The site on FlgN, a flagellar protein from Alcaligenes, poses a problem of mixed chemistry. Its mostly helical surface sets leucines and aromatic rings among glutamines and charged side chains, so a binder has to cover hydrophobic patches without stranding the polar groups beside them. All structures and binding effects described here come from computation, and none has been measured at the bench.

Target sequence: MSLQTCLADQRQTLLDFEQLLAEENTLLLRSFEPQELAQITLRKYQLVERIEQQDQARAQLLQARELENNLQGLRYAAEEDELEEELEQLIELSEKVRNASDNNRILVDTFLVDTQQNLDALEAFTGRNTFYDASGKTQNTQSSLSLKV

Starting nanobody: QVQLQESGGGLVQAGGSLRLSCAASGNIYIILNMGWYRQAPGKERELVASILPFDRIIYADSVKGRFTISRDNAKNTVYLQMNSLKPEDTAVYYCAALIALANEDDKENAEIQTYWGQGTQVTVSS

Modelled complex:
């Protein structure tokens, strides 16, 4: 795999990530179902895994050139391959994605740390649980979903 | 197809320590969050500590500084180290997790479900 292909693949992954974070932001500013946030969170994990694999592939390309796996080594390799503009675009996009992720994190953390909302969200996902009346909270200590399989 | 198995509860003197473990097994693709809740007799169930997506950790105010949650990703196991235990910590402790199930056909649309353990009793004597 060439450095050009590696940087192009990383760019596409970050564009996908930026779009997902915009969808998350829109979701967090309106009323949403817990399942909607859970699905976005799953897609985030998948994109992060892809980025980690791409970072590792890029590190191997730098190592093969006996370059440090850091910005200096990457800039040197990009210069050798005439990819300076592609690298600068990637750096700018990485900062945009990081900023968008940081902005959304506060909203997500607020939703997830609310004890009553977290309990209601977990209980709603079970679907088969019978402890959901005001008096039934002490009744069922194991999710019926773990038994369905 | 997922089961949460808790262990480590018991009786301990005030000021003592206990370590709880909860292992998740089954057709797990990704654990989105995993943590501990507790319920004392006559009280509502409350969050104790949880590992949120991307390893962000939260604690209830009543346990900050005394309890530490951690995770072994290779074993799909979460731990709760409980130090400086007080009689007020007496409760049944439950492990809970939000899990994306392994799906042979479509990982992008993996089913996400909530699982609870059976609970483990922690009793702190004065």

Numbering runs sequentially along each chain and follows no antibody scheme. Every change is made in the nanobody, and each trial is compared with the template, the best design up to that point.

## Trial 1: R56F

R56F, in CDR2, is far inferior by the score. The arginine forms a salt bridge with target D109, although it lies near the like charge of target R105. Phenylalanine rests against R105 in a shifted pose and gives up D109. Relieving the repulsion probably does not repay the loss of an attractive charge pair.

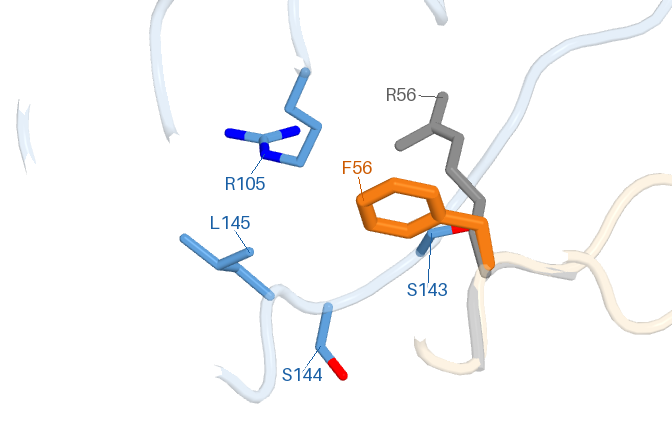
R56F near target R105, with the old binder laid onto the new pose; the old side chain is gray, the new one orange and target residues blue. Here and below, any dashes link polar atoms that lie close in one sampled model; only those that persist from model to model count as bonds in the text.

## Trial 2: P53R and L98F

Pairing P53R in CDR2 with L98F in CDR3 gives a far inferior design by the score. The proline nestles against target T41, Y45 and L112, while the leucine only grazes the target. The variant cannot be placed reliably. A long, charged arginine may fit poorly in the proline's niche, but the two effects are not separated.

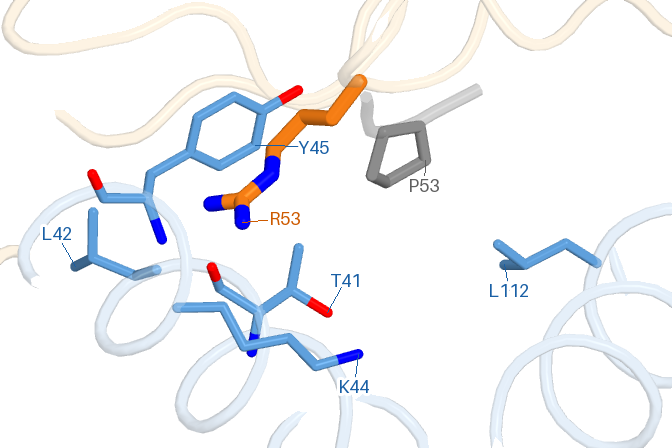
P53R among target T41, Y45 and L112, with the variant laid onto the template's pose.

## Trial 3: L32I and L98F

L32I in CDR1, together with L98F, is inferior by the score. As the pose shifts, residue 32 leaves target Y45 for T41 and L42, and the new phenylalanine meets target A38 and L112. The added packing brings no net benefit, perhaps because it comes at the expense of contact with the tyrosine.

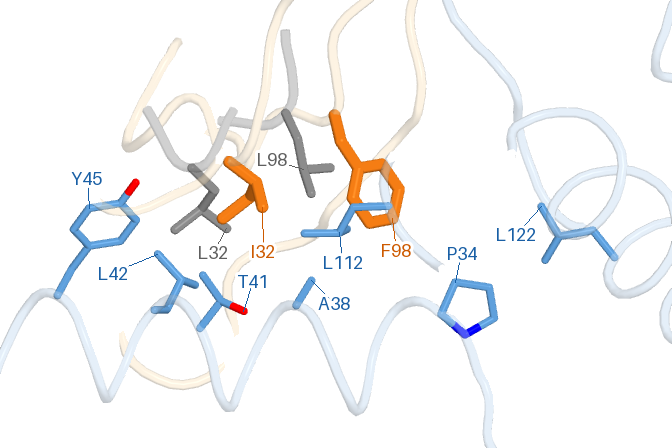
L32I and L98F with target A38, T41, L42, Y45 and L112.

## Trial 4: I30R

I30R, in CDR1, is about level with the template by the score and is not kept. Arginine retains the isoleucine's contact with target Y45, adds target L42 and forms a salt bridge with target E49. The cost of stripping water from charged groups and ordering a flexible side chain may cancel these gains.

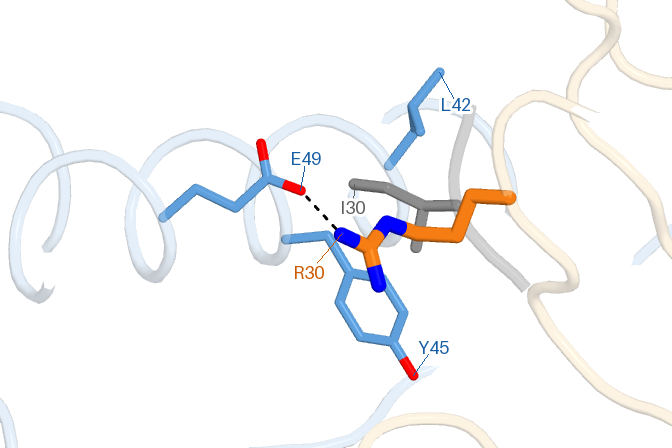
I30R beside target L42, Y45 and E49.

## Trial 5: I30L and I112L

By the score, I30L with the CDR3 change I112L is inferior. Residue 30 still lies against target Y45, but residue 112 loses target L42 while keeping A38 and Q39. The pose shifts, and binder Y29 loses its hydrogen bond to target Q46. Leucine and isoleucine differ only in branching, so shape appears to matter at one or both positions.

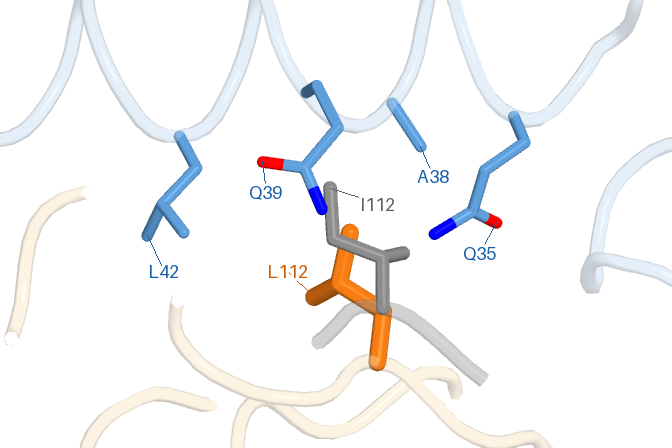
I112L beside target A38, Q39 and L42.

## Trial 6: I30K and Q113E

I30K with the CDR3 change Q113E is superior by the score, and both enter the template. Lysine lies across target L42 and Y45, where isoleucine reaches only Y45. Residue 113 is marginal before and after, brushing target L145 and then F125. In the adjusted pose, binder L32 gains target L42 and binder I112 gains target F125. Broader packing is a plausible cause, though neither change is tested alone.

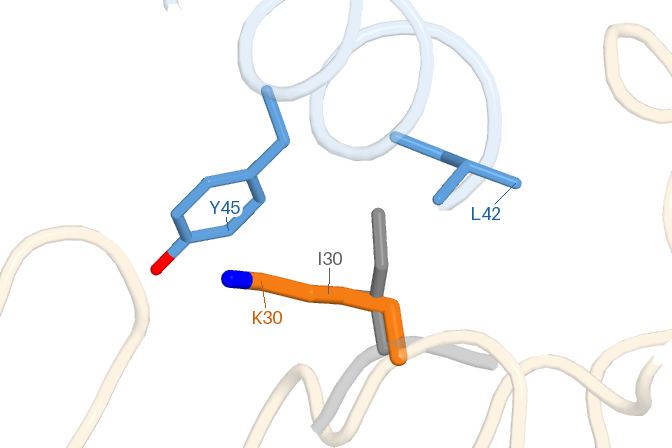
I30K with target L42 and Y45.

## Trial 7: K30W and T114W

Two tryptophans, K30W and the CDR3 change T114W, make the design far inferior by the score. The first adds contacts with target Q46 and E49, and the second with target Q116 and F125. However, the threonine's hydrogen bond to the backbone of target L122 disappears, and binder I112 loses F125. The large rings may touch more surface while pushing the binder into a poorer fit.

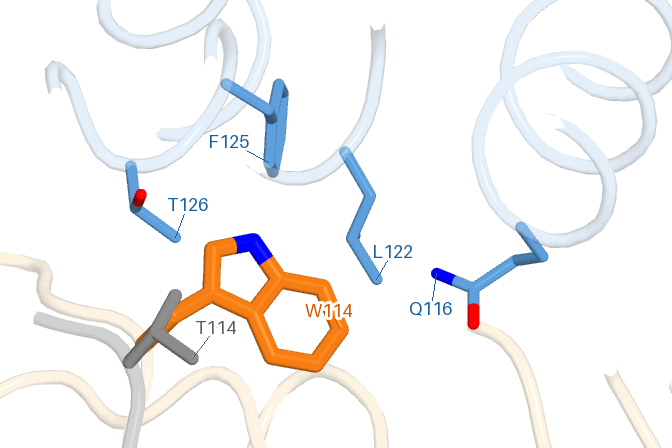
T114W among target Q116, L122, F125 and T126.

## Trial 8: L52N

The CDR2 change L52N is far inferior by the score. Leucine sits against target L112, whereas asparagine only skims target K148 in a shifted pose. Binder K30 loses target L42, binder L32 loses target Y45, and binder F54 loses its backbone hydrogen bond to that tyrosine. This spread suggests that the hydrophobic contact at 52 helps seat both CDR1 and CDR2.

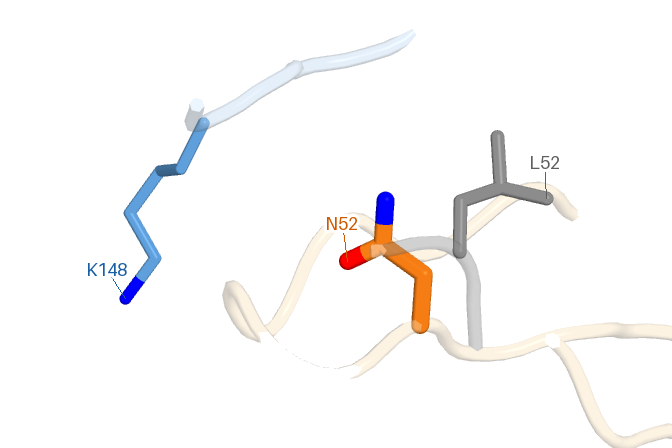
L52N and target K148, with the old binder laid onto the new pose.

## Trial 9: Y59N and I112V

Y59N in CDR2, combined with I112V, is far inferior by the score. Isoleucine presses against target A38, Q39 and F125, but valine, one carbon smaller, makes only glancing contacts. Residue 59 has no lasting target contact in either form. Lost packing at 112 is the visible explanation, although Y59N could also disturb the nanobody's own structure.

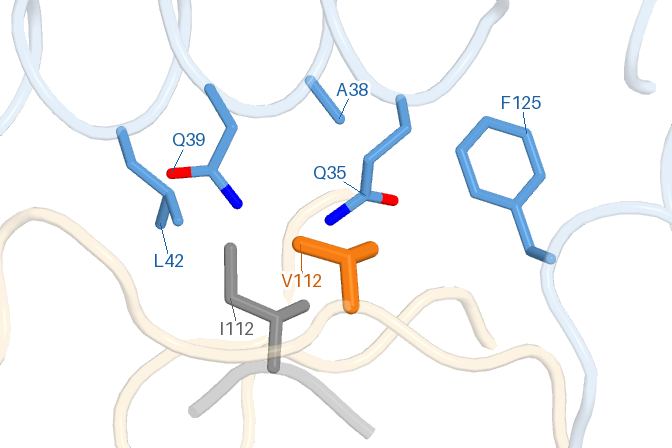
I112V with target Q35, A38, Q39, L42 and F125.

## Trial 10: A100L

By the score, A100L in CDR3 is far inferior. The alanine's methyl group sits directly against target L42, and with leucine no dependable pose emerges. The likely reason is that this space has no room for a larger side chain, even a hydrophobic one.

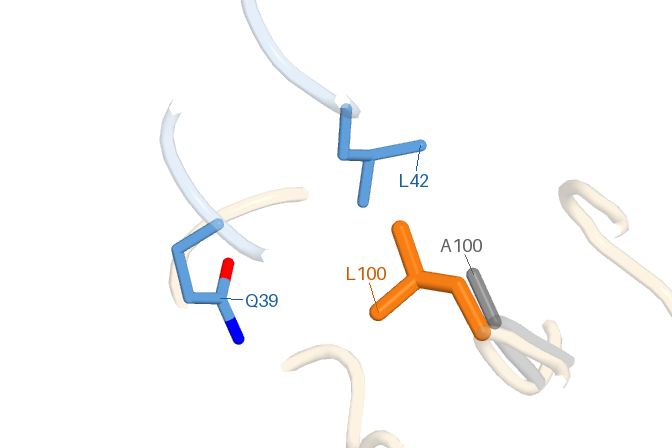
A100L near target Q39 and L42, with the variant laid onto the template's pose.

## Trial 11: R56K and T114Y

R56K with T114Y is superior by the score, and the pair is carried forward. Lysine stays against target D109, though without the salt bridge. As the pose shifts, tyrosine keeps contact with target L122 and trades the threonine's hydrogen bond to that residue's backbone for one to target Q116. A ring tipped with a hydroxyl seems well suited to this meeting of leucine and glutamine, but the gain belongs to both changes together.

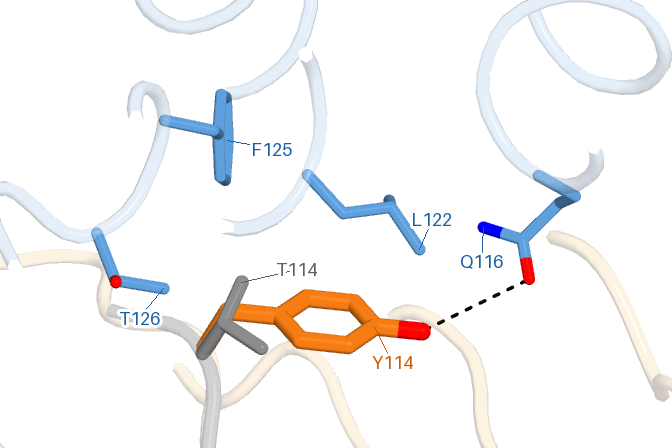
T114Y near target Q116 and L122, with the old binder laid onto the new pose.

## Trial 12: E113Q and Y114T

The reversions E113Q and Y114T are together far inferior by the score. In the template, the glutamate touches target L147 and the tyrosine engages target Q116 and L122. Neither replacement holds a steady contact. Binder Y37, in the framework, also loses its hydrogen bonds to Q116 and its packing with target L119, suggesting that this end of CDR3 helps hold the framework against the target.

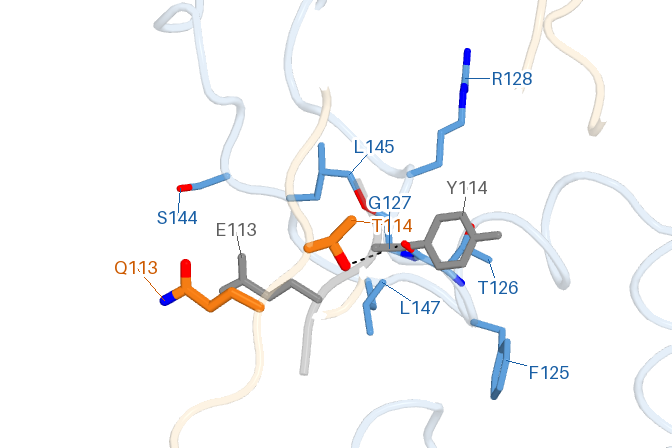
Y114T and E113Q with target F125, T126, L145 and L147.

## Trial 13: K30R and Y114T

K30R with Y114T is inferior by the score. Arginine keeps target L42 and Y45 and again forms a salt bridge with target E49. Threonine bonds to the backbone of target L122 but lacks the tyrosine's bond to target Q116. Removing the tyrosine is common to this trial and the previous one, which makes it the likelier cause.

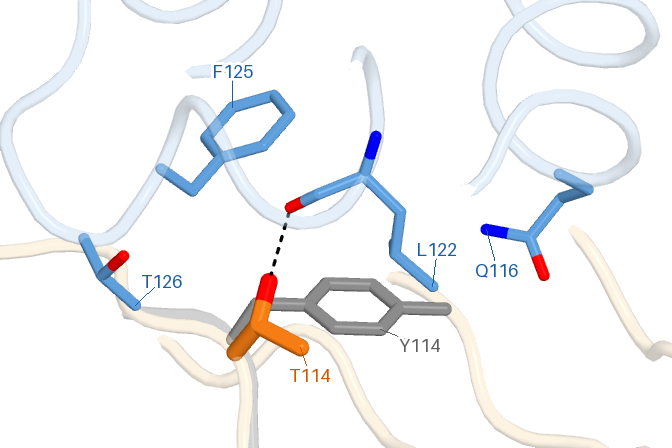
Y114T beside target Q116, L122, F125 and T126.

## Trial 14: L52F and Y114F

The combination of L52F and Y114F is far inferior by the score. Residue 52 keeps target L112 and Q116, but its neighbor P53 loses L112. Without the hydroxyl, residue 114 has no stable target contact, and binder Y37 loses its bond to the Q116 backbone. A new salt bridge from binder K56 to target D109 does not compensate. The missing hydroxyl, crowding at 52 or both could be responsible.

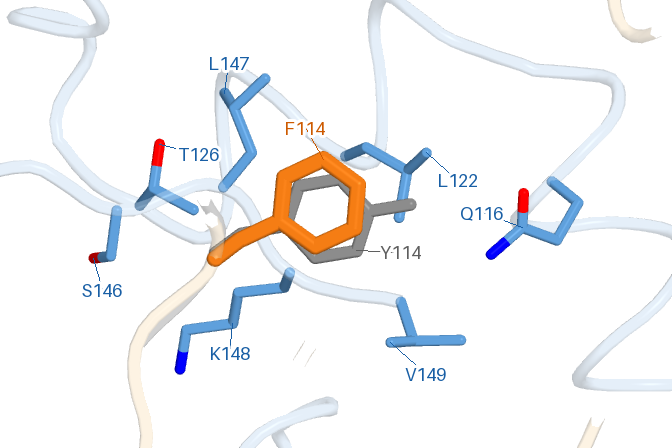
Y114F with target Q116, L122 and T126.

## Trial 15: E111Y and I112R

E111Y and I112R, both in CDR3, yield a far inferior design by the score. The glutamate contacts target V149, and the isoleucine covers target A38, Q39 and L42. The variant's placement is too uncertain to interpret, but putting a charge on that largely nonpolar patch is plausibly costly.

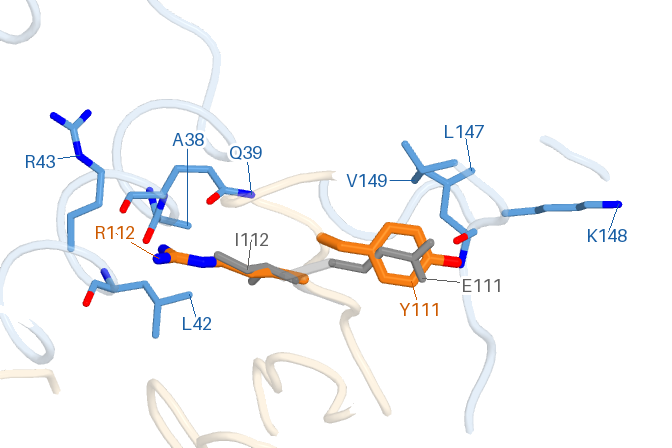
I112R and E111Y near target A38, Q39, L42 and V149, with the variant laid onto the template's pose.

## Trial 16: N33I

N33I, in CDR1, is superior by the score and joins the template. Asparagine hardly reaches target Q116, whereas isoleucine settles against it as the pose shifts. Glutamine has a hydrocarbon stretch below its amide, so a nonpolar neighbor can probably cover it while other residues supply the hydrogen bonds. Here the gain traces to a single change.

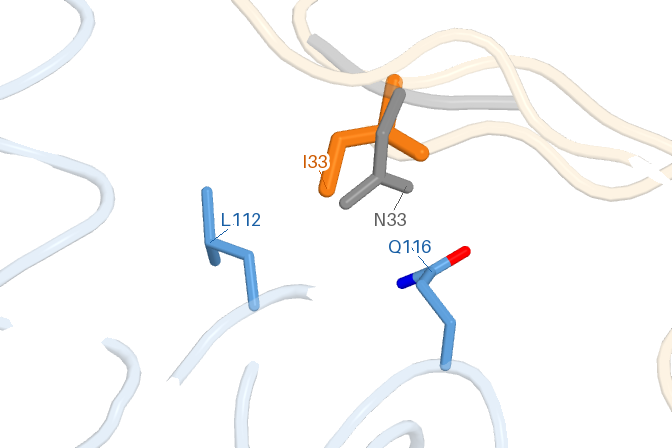
N33I beside target L112 and Q116.

## Trial 17: I33H and I112Q

By the score, I33H with I112Q is far inferior. The nanobody adopts a different pose, with residue 33 leaving target Q116 for L107. Residue 112 abandons target Q35, A38, Q39 and L42 and forms hydrogen bonds with target N25 and N103. Making both hydrophobic contacts more polar appears to remove support for the earlier arrangement.

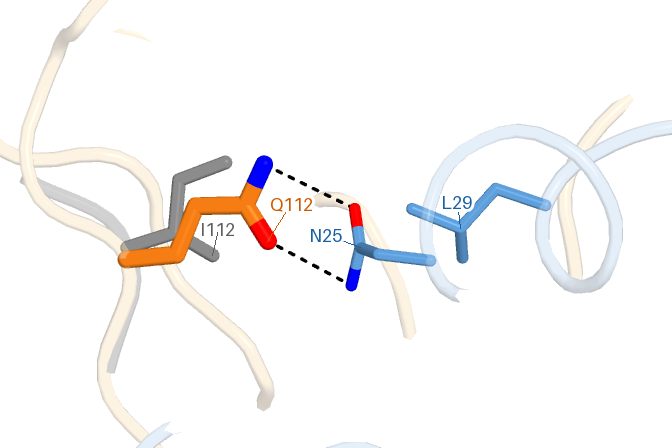
I112Q near target N25 and L29, with the old binder laid onto the new pose.

## Trial 18: S50Y and Y115W

S50Y in CDR2 with Y115W in CDR3 is inferior by the score. The serine's hydrogen bond to target Q116 gives way to simple packing by tyrosine. Binder I58 loses Q116, while binder L47 gains target Q117. Residue 115 has no persistent target contact either way, so disruption around Q116 is the more evident explanation.

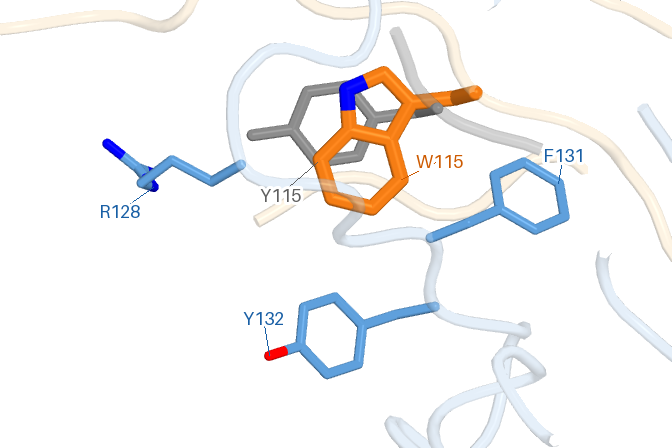
Y115W with target R128, F131 and Y132.

## The resulting design and what FlgN wants

The best design is the template from trial 16, carrying I30K, N33I, R56K, Q113E and T114Y. It is far superior to the starting nanobody by the score, and its interface is predicted with confidence.

Final sequence: QVQLQESGGGLVQAGGSLRLSCAASGNIYKILIMGWYRQAPGKERELVASILPFDKIIYADSVKGRFTISRDNAKNTVYLQMNSLKPEDTAVYYCAALIALANEDDKENAEIEYYWGQGTQVTVSS

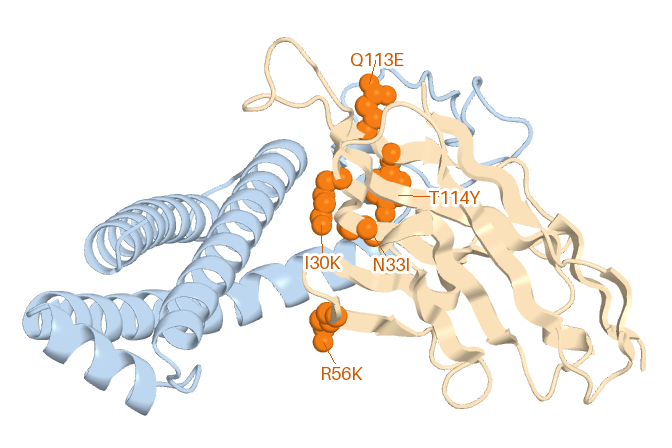
The final complex, with the target pale blue, the binder pale orange and side chains that differ from the start as orange spheres.

Along the target helix bearing A38, L42 and Y45, the predictions favor closely fitted nonpolar side chains: binder L32, P53, F54 and I112, with a small alanine at 100. Lysine suits binder position 30, where reaching target E49 with arginine shows no clear benefit. Near target L112 and D109, they favor leucine at binder position 52 and a positive side chain at 56.

Around target Q116, the preferred arrangement combines hydrogen bonds from binder Y37, S50 and Y114 with packing from binder I33. Binder Y114 and the framework also cover the patch formed by target L119, L122 and F125. Binder E113 is retained, but its own contribution is unresolved.

The predictions argue against added bulk at binder position 100 and a polar replacement at 52. With less certainty, because the changes come in pairs, they also discourage replacing binder S50, P53, I112 or Y114. Extra contacts from larger side chains are a poor guide to predicted binding here, especially when they displace existing packing or hydrogen bonds.